# An antibody Fv against an HTH HARE-type domain

The target is an HTH HARE-type domain-containing protein from Methanobrevibacter sp., and the sequence used may be just one domain of it.

Target sequence: MSSAIQKNNKRELIKAIVHTYLKLKGEATAKELSVFINENNLMYGSIQAGYISNILSRATVNSTDKRFKTENGVWSLNI

The binder is an antibody Fv with a heavy chain (HC) and a light chain (LC), each numbered sequentially.

Starting design: VH: QVQLLESGAVLARPGTSVKISCKASGFTYTDRLMHWVKQRPGQGLEWIGGNYMDLGETMYDPKFQGRVTITADTSTSTVFMELSSLRSEDTAVYYCAREDETLINYWGQGTLVTVSS VL: DIQMTQSPSSLSASVGDRVTITCKASQDIFNYLSWYQQKPEKAPKSLIYYADILADGVPSRFSGSGSGTDYTLTISSLQPEDFATYYCLQEDDFPYTFGGGTKVEIK

Predicted structure:
Amino acid sequence: MSSAIQKNNKRELIKAIVHTYLKLKGEATAKELSVFINENNLMYGSIQAGYISNILSRATVNSTDKRFKTENGVWSLNI
Amino acid sequence: QVQLLESGAVLARPGTSVKISCKASGFTYTDRLMHWVKQRPGQGLEWIGGNYMDLGETMYDPKFQGRVTITADTSTSTVFMELSSLRSEDTAVYYCAREDETLINYWGQGTLVTVSS
Amino acid sequence: DIQMTQSPSSLSASVGDRVTITCKASQDIFNYLSWYQQKPEKAPKSLIYYADILADGVPSRFSGSGSGTDYTLTISSLQPEDFATYYCLQEDDFPYTFGGGTKVEIK
Repeated sequence: MSSAIQKNNKRELIKAIVHTYLKLKGEATAKELSVFINENNLMYGSIQAGYISNILSRATVNSTDKRFKTENGVWSLNI
Repeated sequence: QVQLLESGAVLARPGTSVKISCKASGFTYTDRLMHWVKQRPGQGLEWIGGNYMDLGETMYDPKFQGRVTITADTSTSTVFMELSSLRSEDTAVYYCAREDETLINYWGQGTLVTVSS
Repeated sequence: DIQMTQSPSSLSASVGDRVTITCKASQDIFNYLSWYQQKPEKAPKSLIYYADILADGVPSRFSGSGSGTDYTLTISSLQPEDFATYYCLQEDDFPYTFGGGTKVEIK
């Protein structure tokens, strides 16, 4: 499996976890999302909050994935 | 009318440290990356690292980790870069840049750091 | 780290020429690629983001294309003010990495 496919799978899994979290909790900071992922061992290794911010912010310009929005560092679903 | 204003040029001796700053104004989002870019005379652009001010998190290119420290002051919307153990190859213009809400980067005017014995 | 290979490193062209500059990434960067123009002793200026979206105020003669690992900046009819150095930047994953630059000179 190429490194690009593995990276895309990891990114999509993080977005799916975040989507589920926000659906249940309403909103979260990238720090809260990082803590949730790491404390529950949802991913291999530790996931930094900055990496989550990068993934989610990049998704906001992707025409096929506009699920997320942010206001002052607080993420929520884009209904 | 977004703006990034960098601190003034620095003349430094080898083995010392320098700390330069970049003040952001006119941006409406706090959850965007502010980052530093190096350009040696006549050379290309090189990404150093960045900071998410609202998270207090910094990401570095491994090539600079250990000699560069990026910090931020959220109350003044200012990011700092400190470069230690200066060498002649650190002579460069250092740009700060910041993403807006659409992820377009805006750039500061650059800070020339000159390292000479 | 994602390697960005930009080509050519320099080119000579005349006003009115079509200019094509390419960046190749060592892995898929999912269109998270931006293009910058830099004139001597000036800060870079954003031209294009997300591979093909023109920044506000950038002339329509500039366009971006590509996907996956291969991306292109095109200037459809070169103007005197377009003689500059151009850089791509991948913003898909840390560390962000620039291409080596393309200097566009008067023929």

The site is mostly helical, taking in target K7 and R11, the stretch from A49 to V61, and nearby strand and loop residues such as T70 and G73. All structures and binding changes here are computed, and none has been checked by measurement. Each variant is built on, and compared with, the best design so far, called the incumbent.

## HC CDR2

Q: To begin simply, what does Y to T at HC position 52 do to affinity?

A: It is predicted to reduce it. The tyrosine lies against target G50 and S53, while the threonine variant cannot be placed reliably. Glycine leaves an exposed patch of helix, which a ring probably covers better than a short side chain can.

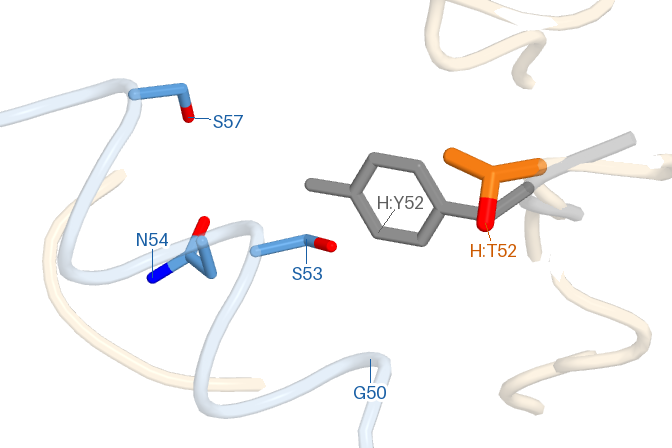
Y to T at HC position 52, laid onto the earlier pose near target G50, S53 and N54, with the old side chain gray, the new one orange and target residues blue. Each close-up shows one of several predicted models, with close polar atoms joined by dashes; the discussion ignores those that don't recur across predictions.

Q: Would swapping the incumbent for E to H at HC position 57 improve our binder?

A: No, the prediction is a setback. The glutamate touches target A49 and hydrogen-bonds to the backbone of A49 and G50. With histidine, no trustworthy pose emerges. A carboxylate suits exposed backbone NH groups near the start of a helix, a role histidine may fill poorly.

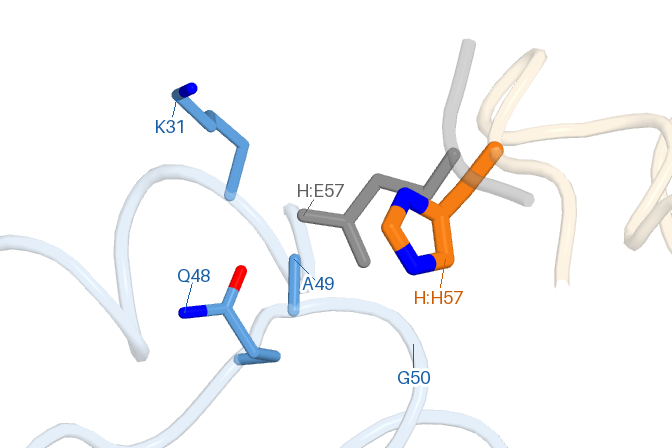
E to H at HC position 57, with target Q48, A49 and G50.

Q: Suppose we are ordering Y to F at HC position 52. Does it bind better or worse than the incumbent?

A: Better, as modelled, and it becomes the incumbent. The ring keeps target G50 and trades S53 for N54. The pose shifts, giving HC E99 a hydrogen bond to target N54, while HC L103 leaves target R58 and V61. The ring, more than its hydroxyl, seems to be what matters.

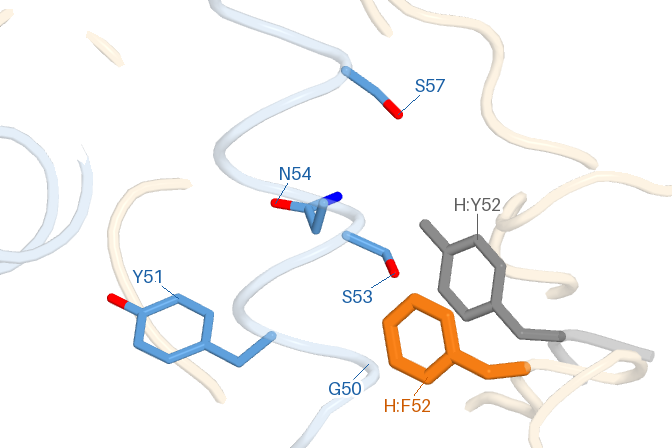
Y to F at HC position 52, with target G50, S53 and N54.

## HC CDR3 and LC CDR1

Q: What is the expected affinity change for I to N at HC position 104?

A: A predicted increase, so this replacement is carried forward too. Neither residue contacts the target consistently, so the effect is presumably indirect. The pose moves again: HC D31 gains hydrogen bonds to target S53, while HC E99 loses its links to target N54 and R58.

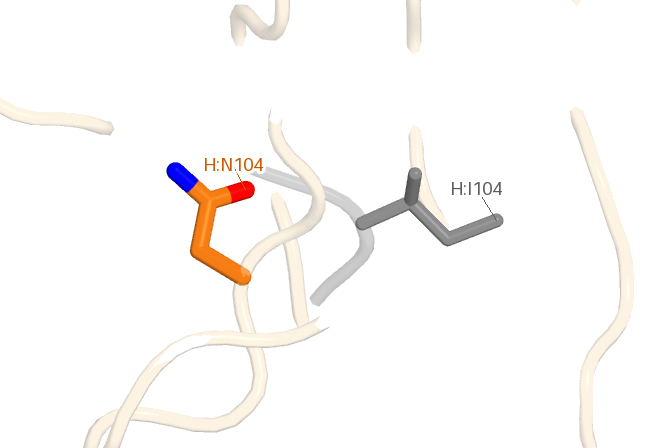
I to N at HC position 104, with the old binder laid onto the new pose and no target residue close enough to draw.

Q: What do L to Y at HC position 103, F to V at LC position 30 and Y to M at LC position 32 do to affinity?

A: They reduce it sharply in the prediction. In this incumbent HC L103 rests against target S57, R58 and V61, and tyrosine gives up R58. LC position 30 exchanges target A4 and K7 for R11, while LC M32 keeps R58. HC D31 also loses its bonds to target S53. No single replacement can be blamed.

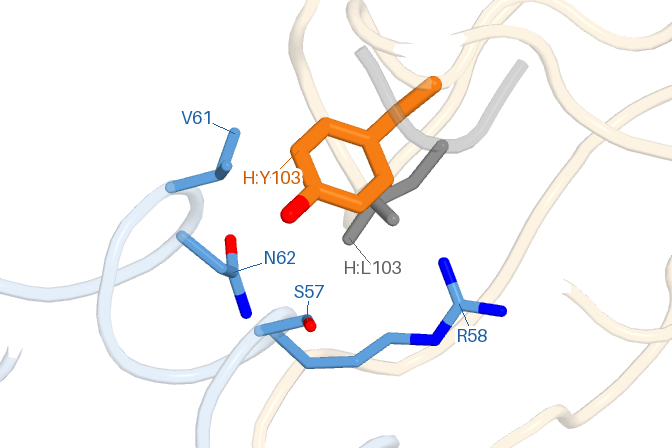
L to Y at HC position 103, with target S57, R58 and V61.

Q: Would trading the incumbent for T to Y at HC position 102 be an improvement?

A: No, a computed setback. Both side chains only graze target V61. Elsewhere, HC L103 loses target S57, LC Q27 loses K7 and LC D28 loses A4. In this loop context, the larger ring seems to disturb contacts without adding any.

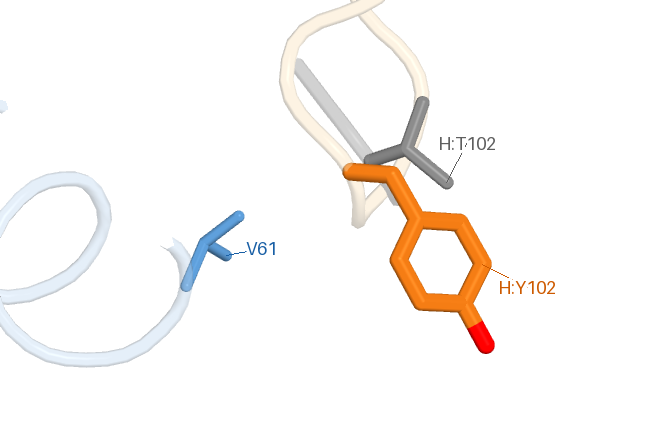
T to Y at HC position 102, with target V61.

## HC CDR1 and the surrounding loops

Q: If we order Y to W at HC position 29, do we get better or worse binding?

A: Neither, it is predicted to be about the same, and the incumbent stays. Tyrosine just brushes target T70, whereas tryptophan spreads over S57, V61, T70 and W75. LC Q27 loses its bond to target K7. The contacts leave unexplained why the extra coverage earns nothing.

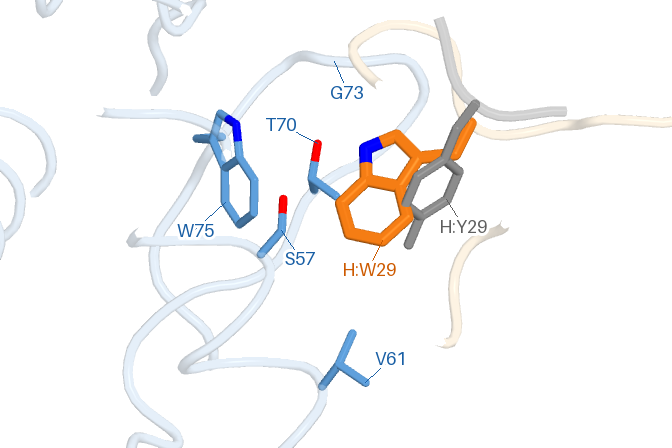
Y to W at HC position 29, with target S57, V61, T70 and W75.

Q: What change should we expect from R to V at HC position 32, Y to E at LC position 50 and I to P at LC position 53?

A: A large predicted decrease. HC R32 hydrogen-bonds to target S53, N54 and S57, whereas valine cannot and only meets V61. Both LC positions lose touch with target N62, and the pose shifts. The arginine's lost bonds are a plausible cause, though this variant does not isolate them.

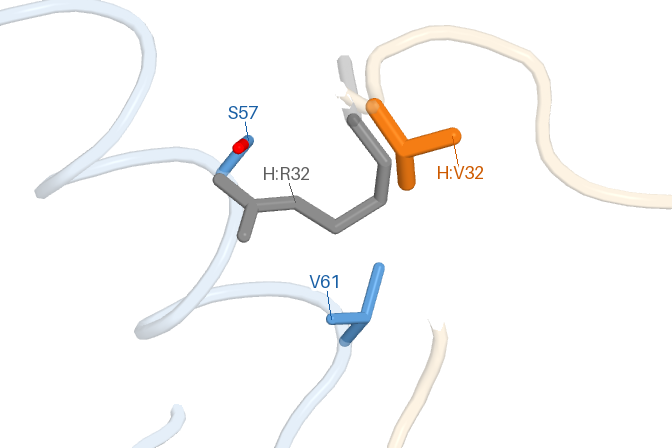
R to V at HC position 32, with the old binder laid onto the new pose, near target S57 and V61.

Q: How does affinity respond to E to Q at HC position 57, F to L at LC position 30 and I to L at LC position 53?

A: It falls steeply in the model. The glutamine bonds to target Q48 and the G50 backbone but gives up A49. LC L30 still meets target A4 and K7, and LC position 53 loses its faint contact with N62. As with histidine, removing the carboxylate may be costly, although the LC replacements could contribute.

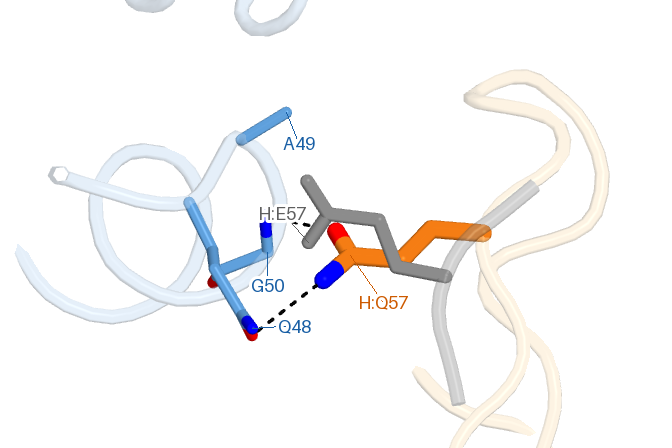
E to Q at HC position 57, with target Q48, A49 and G50.

Q: Would D to L at HC position 31 improve on the incumbent?

A: No, it is a major predicted setback. Aspartate bonds to target S53 through both backbone and side chain, while leucine only touches G73. HC F52 also loses target N54. Leucine apparently surrenders a polar anchor and gets little surface in return.

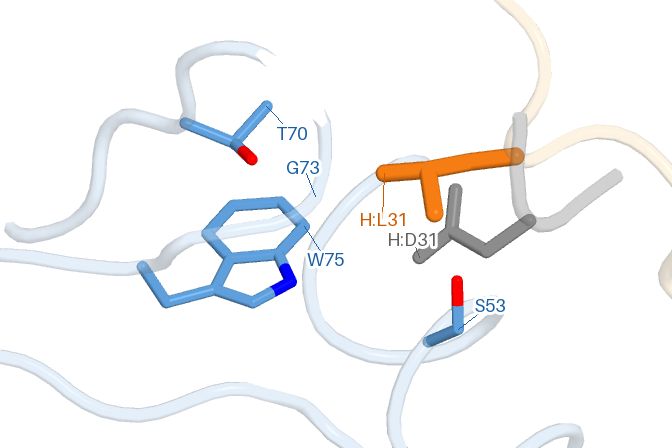
D to L at HC position 31, with target S53, T70 and G73.

Q: Consider ordering Y to L at HC position 29, I to L at LC position 53 and D to N at LC position 92. Better or worse?

A: Worse; predicted binding drops. The leucines lose light contacts with target T70 and N62. LC N92 makes backbone hydrogen bonds with target R11 and Y51 but, being neutral, forfeits the aspartate's salt bridges to K7 and R11. HC D31 lets go of target S53 too. The lost charge may matter, but it is not tested alone.

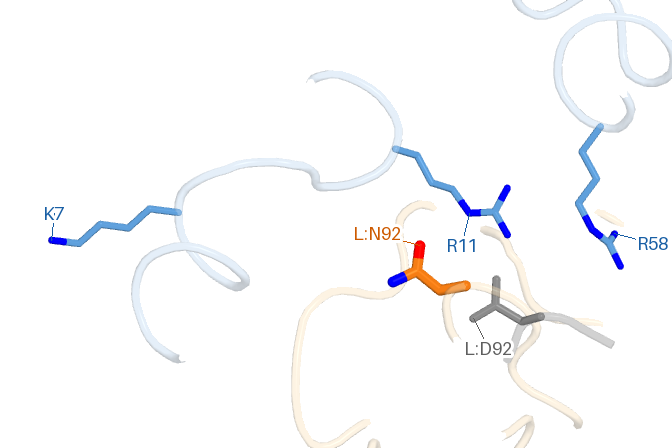
D to N at LC position 92, with target K7, R11 and R58.

Q: What is the expected change for D to Y at HC position 31, L to P at HC position 103 and Y to T at LC position 32?

A: None to speak of in the prediction, so nothing is carried forward. HC Y31 drops the bonds to target S53 but lies across T70, N72 and G73. HC P103 keeps target R58 and V61, LC T32 keeps R58, and HC E99 regains its salt bridge to R58. These gains may offset a loss that leucine at HC position 31 cannot make up.

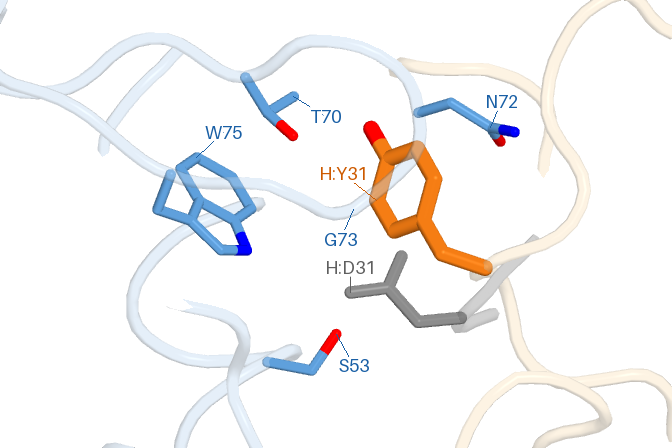
D to Y at HC position 31, with target S53, T70, N72 and G73.

## Around target R58 and V61

Q: What does Y to F at LC position 32 do to affinity?

A: It leaves predicted affinity essentially alone, and the incumbent stands. Either ring lies against target R58, so the hydroxyl appears dispensable.

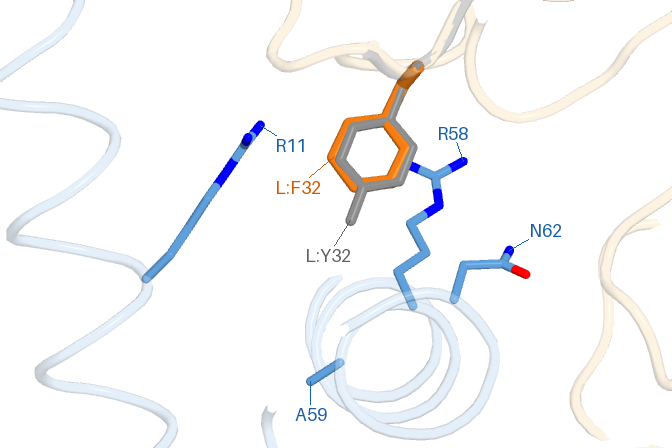
Y to F at LC position 32, with target R11, R58 and N62.

Q: Would we gain by switching to M to S at HC position 34, E to A at HC position 101 and T to Y at HC position 102?

A: Yes, a modelled improvement, and this variant becomes the incumbent. Positions 101 and 102 previously only skim target V61. Now HC A101 makes a backbone hydrogen bond with target T60, and HC Y102 settles against V61. LC Y50 gains contact with target V61 and a bond to N62, while HC position 34 has no lasting contact in either form. Since the tyrosine alone is a predicted setback, its companions may let the loop sit differently, but the credit belongs to the set.

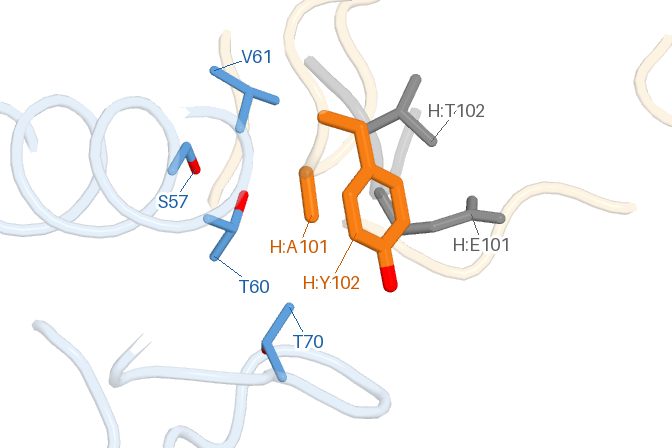
E to A at HC position 101 and T to Y at HC position 102, with the old binder laid onto the new pose, near target T60 and V61.

## HC CDR1 and LC CDR3

Q: Would an order for D to V at HC position 31, F to Y at LC position 30 and D to E at LC position 92 get us better or worse binding?

A: Far worse, by prediction. HC D31 now reaches target S53, G73 and W75, and valine holds none of them. LC Y30 shifts from target A4 and K7 to K7, N8 and R11. LC E92 keeps the salt bridge to target R11 but loses the one to K7, along with backbone bonds to R11 and R58. Both halves of the interface lose polar links, and their shares cannot be separated.

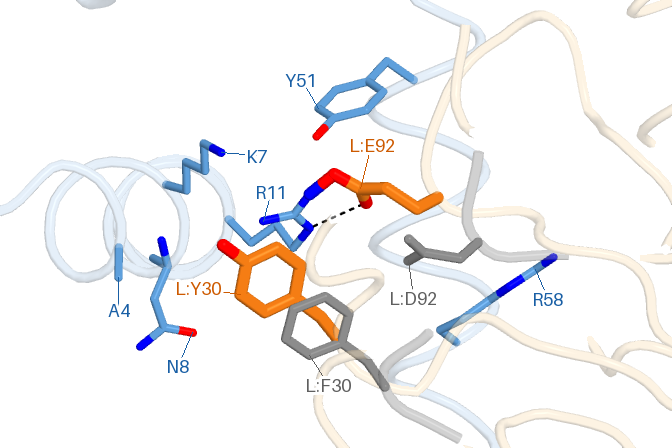
F to Y at LC position 30 and D to E at LC position 92, with target K7, N8, R11 and R58.

Q: What affinity change is expected for R to H at HC position 32?

A: A large computed decrease. Arginine bonds to target S53, N54 and S57, while histidine makes no stable contact. Backbone bonds from HC A101 to target T60, and from LC E91 and D92 to target R58, also disappear. Like valine, histidine probably lacks the reach and the array of hydrogen-bond donors this spot needs.

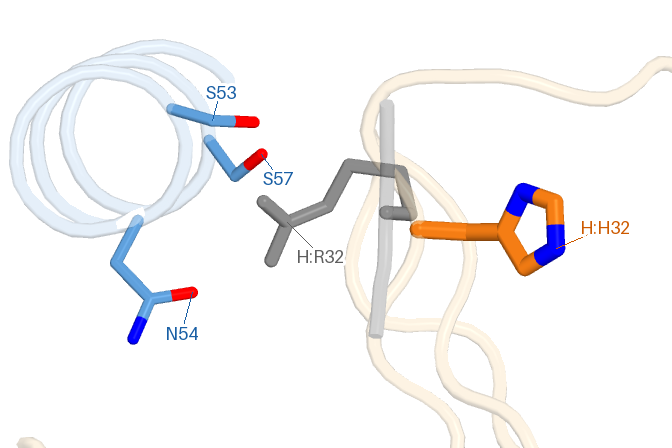
R to H at HC position 32, with target S53, N54 and S57.

Q: And what does D to E at LC position 93 do to affinity?

A: Little or nothing is predicted to change, and the incumbent remains. Aspartate forms salt bridges with target K7 and R11, while glutamate pairs only with K7 and also lies along it. Either acid seems acceptable beside this basic patch.

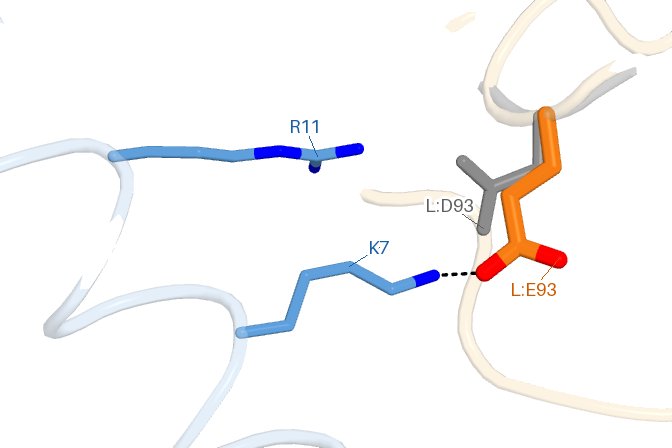
D to E at LC position 93, with target K7 and R11.

## The whole interface

The best design overall carries five HC replacements: M to S at position 34, Y to F at 52, E to A at 101, T to Y at 102 and I to N at 104. Its LC is unchanged. It is predicted to bind far better than the start, with a confidently modelled interface.

Final design: VH: QVQLLESGAVLARPGTSVKISCKASGFTYTDRLSHWVKQRPGQGLEWIGGNFMDLGETMYDPKFQGRVTITADTSTSTVFMELSSLRSEDTAVYYCAREDAYLNNYWGQGTLVTVSS VL: DIQMTQSPSSLSASVGDRVTITCKASQDIFNYLSWYQQKPEKAPKSLIYYADILADGVPSRFSGSGSGTDYTLTISSLQPEDFATYYCLQEDDFPYTFGGGTKVEIK

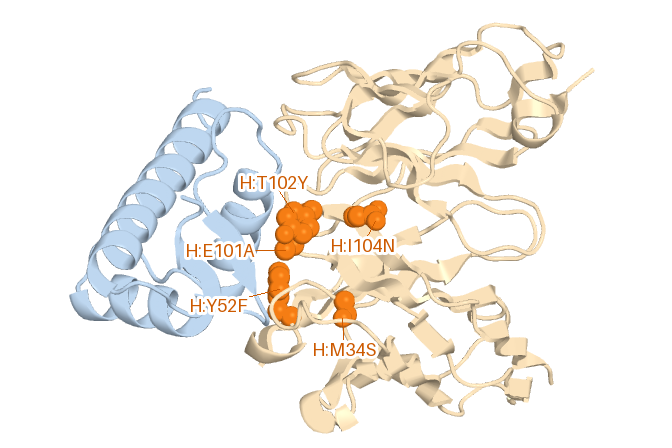
The final complex, with the target pale blue, the binder pale orange and the side chains that differ from the start as orange spheres.

The predictions favor polar anchors on the helix bearing target S53, N54 and S57: arginine at HC position 32 and aspartate at HC position 31, where tyrosine is tolerated in one combination. Around target A49 and G50, they favor glutamate at HC position 57 and phenylalanine at HC position 52.

At target T60 and V61, they favor HC A101 and Y102, introduced together with HC S34, beside the nonpolar HC L103 and the ring of LC Y50. HC N104 helps without direct contact. Target R58 accepts either tyrosine or phenylalanine at LC position 32. Target K7 and R11 appear to want acids, with aspartate at LC position 92 and either aspartate or glutamate at 93, alongside LC F30.

The predictions argue against shortening HC R32, putting an aliphatic residue at HC position 31, removing the ring at HC position 52, giving up the carboxylate at HC position 57, or adding HC Y102 by itself. More contact is no guarantee of a predicted gain, as HC W29 shows.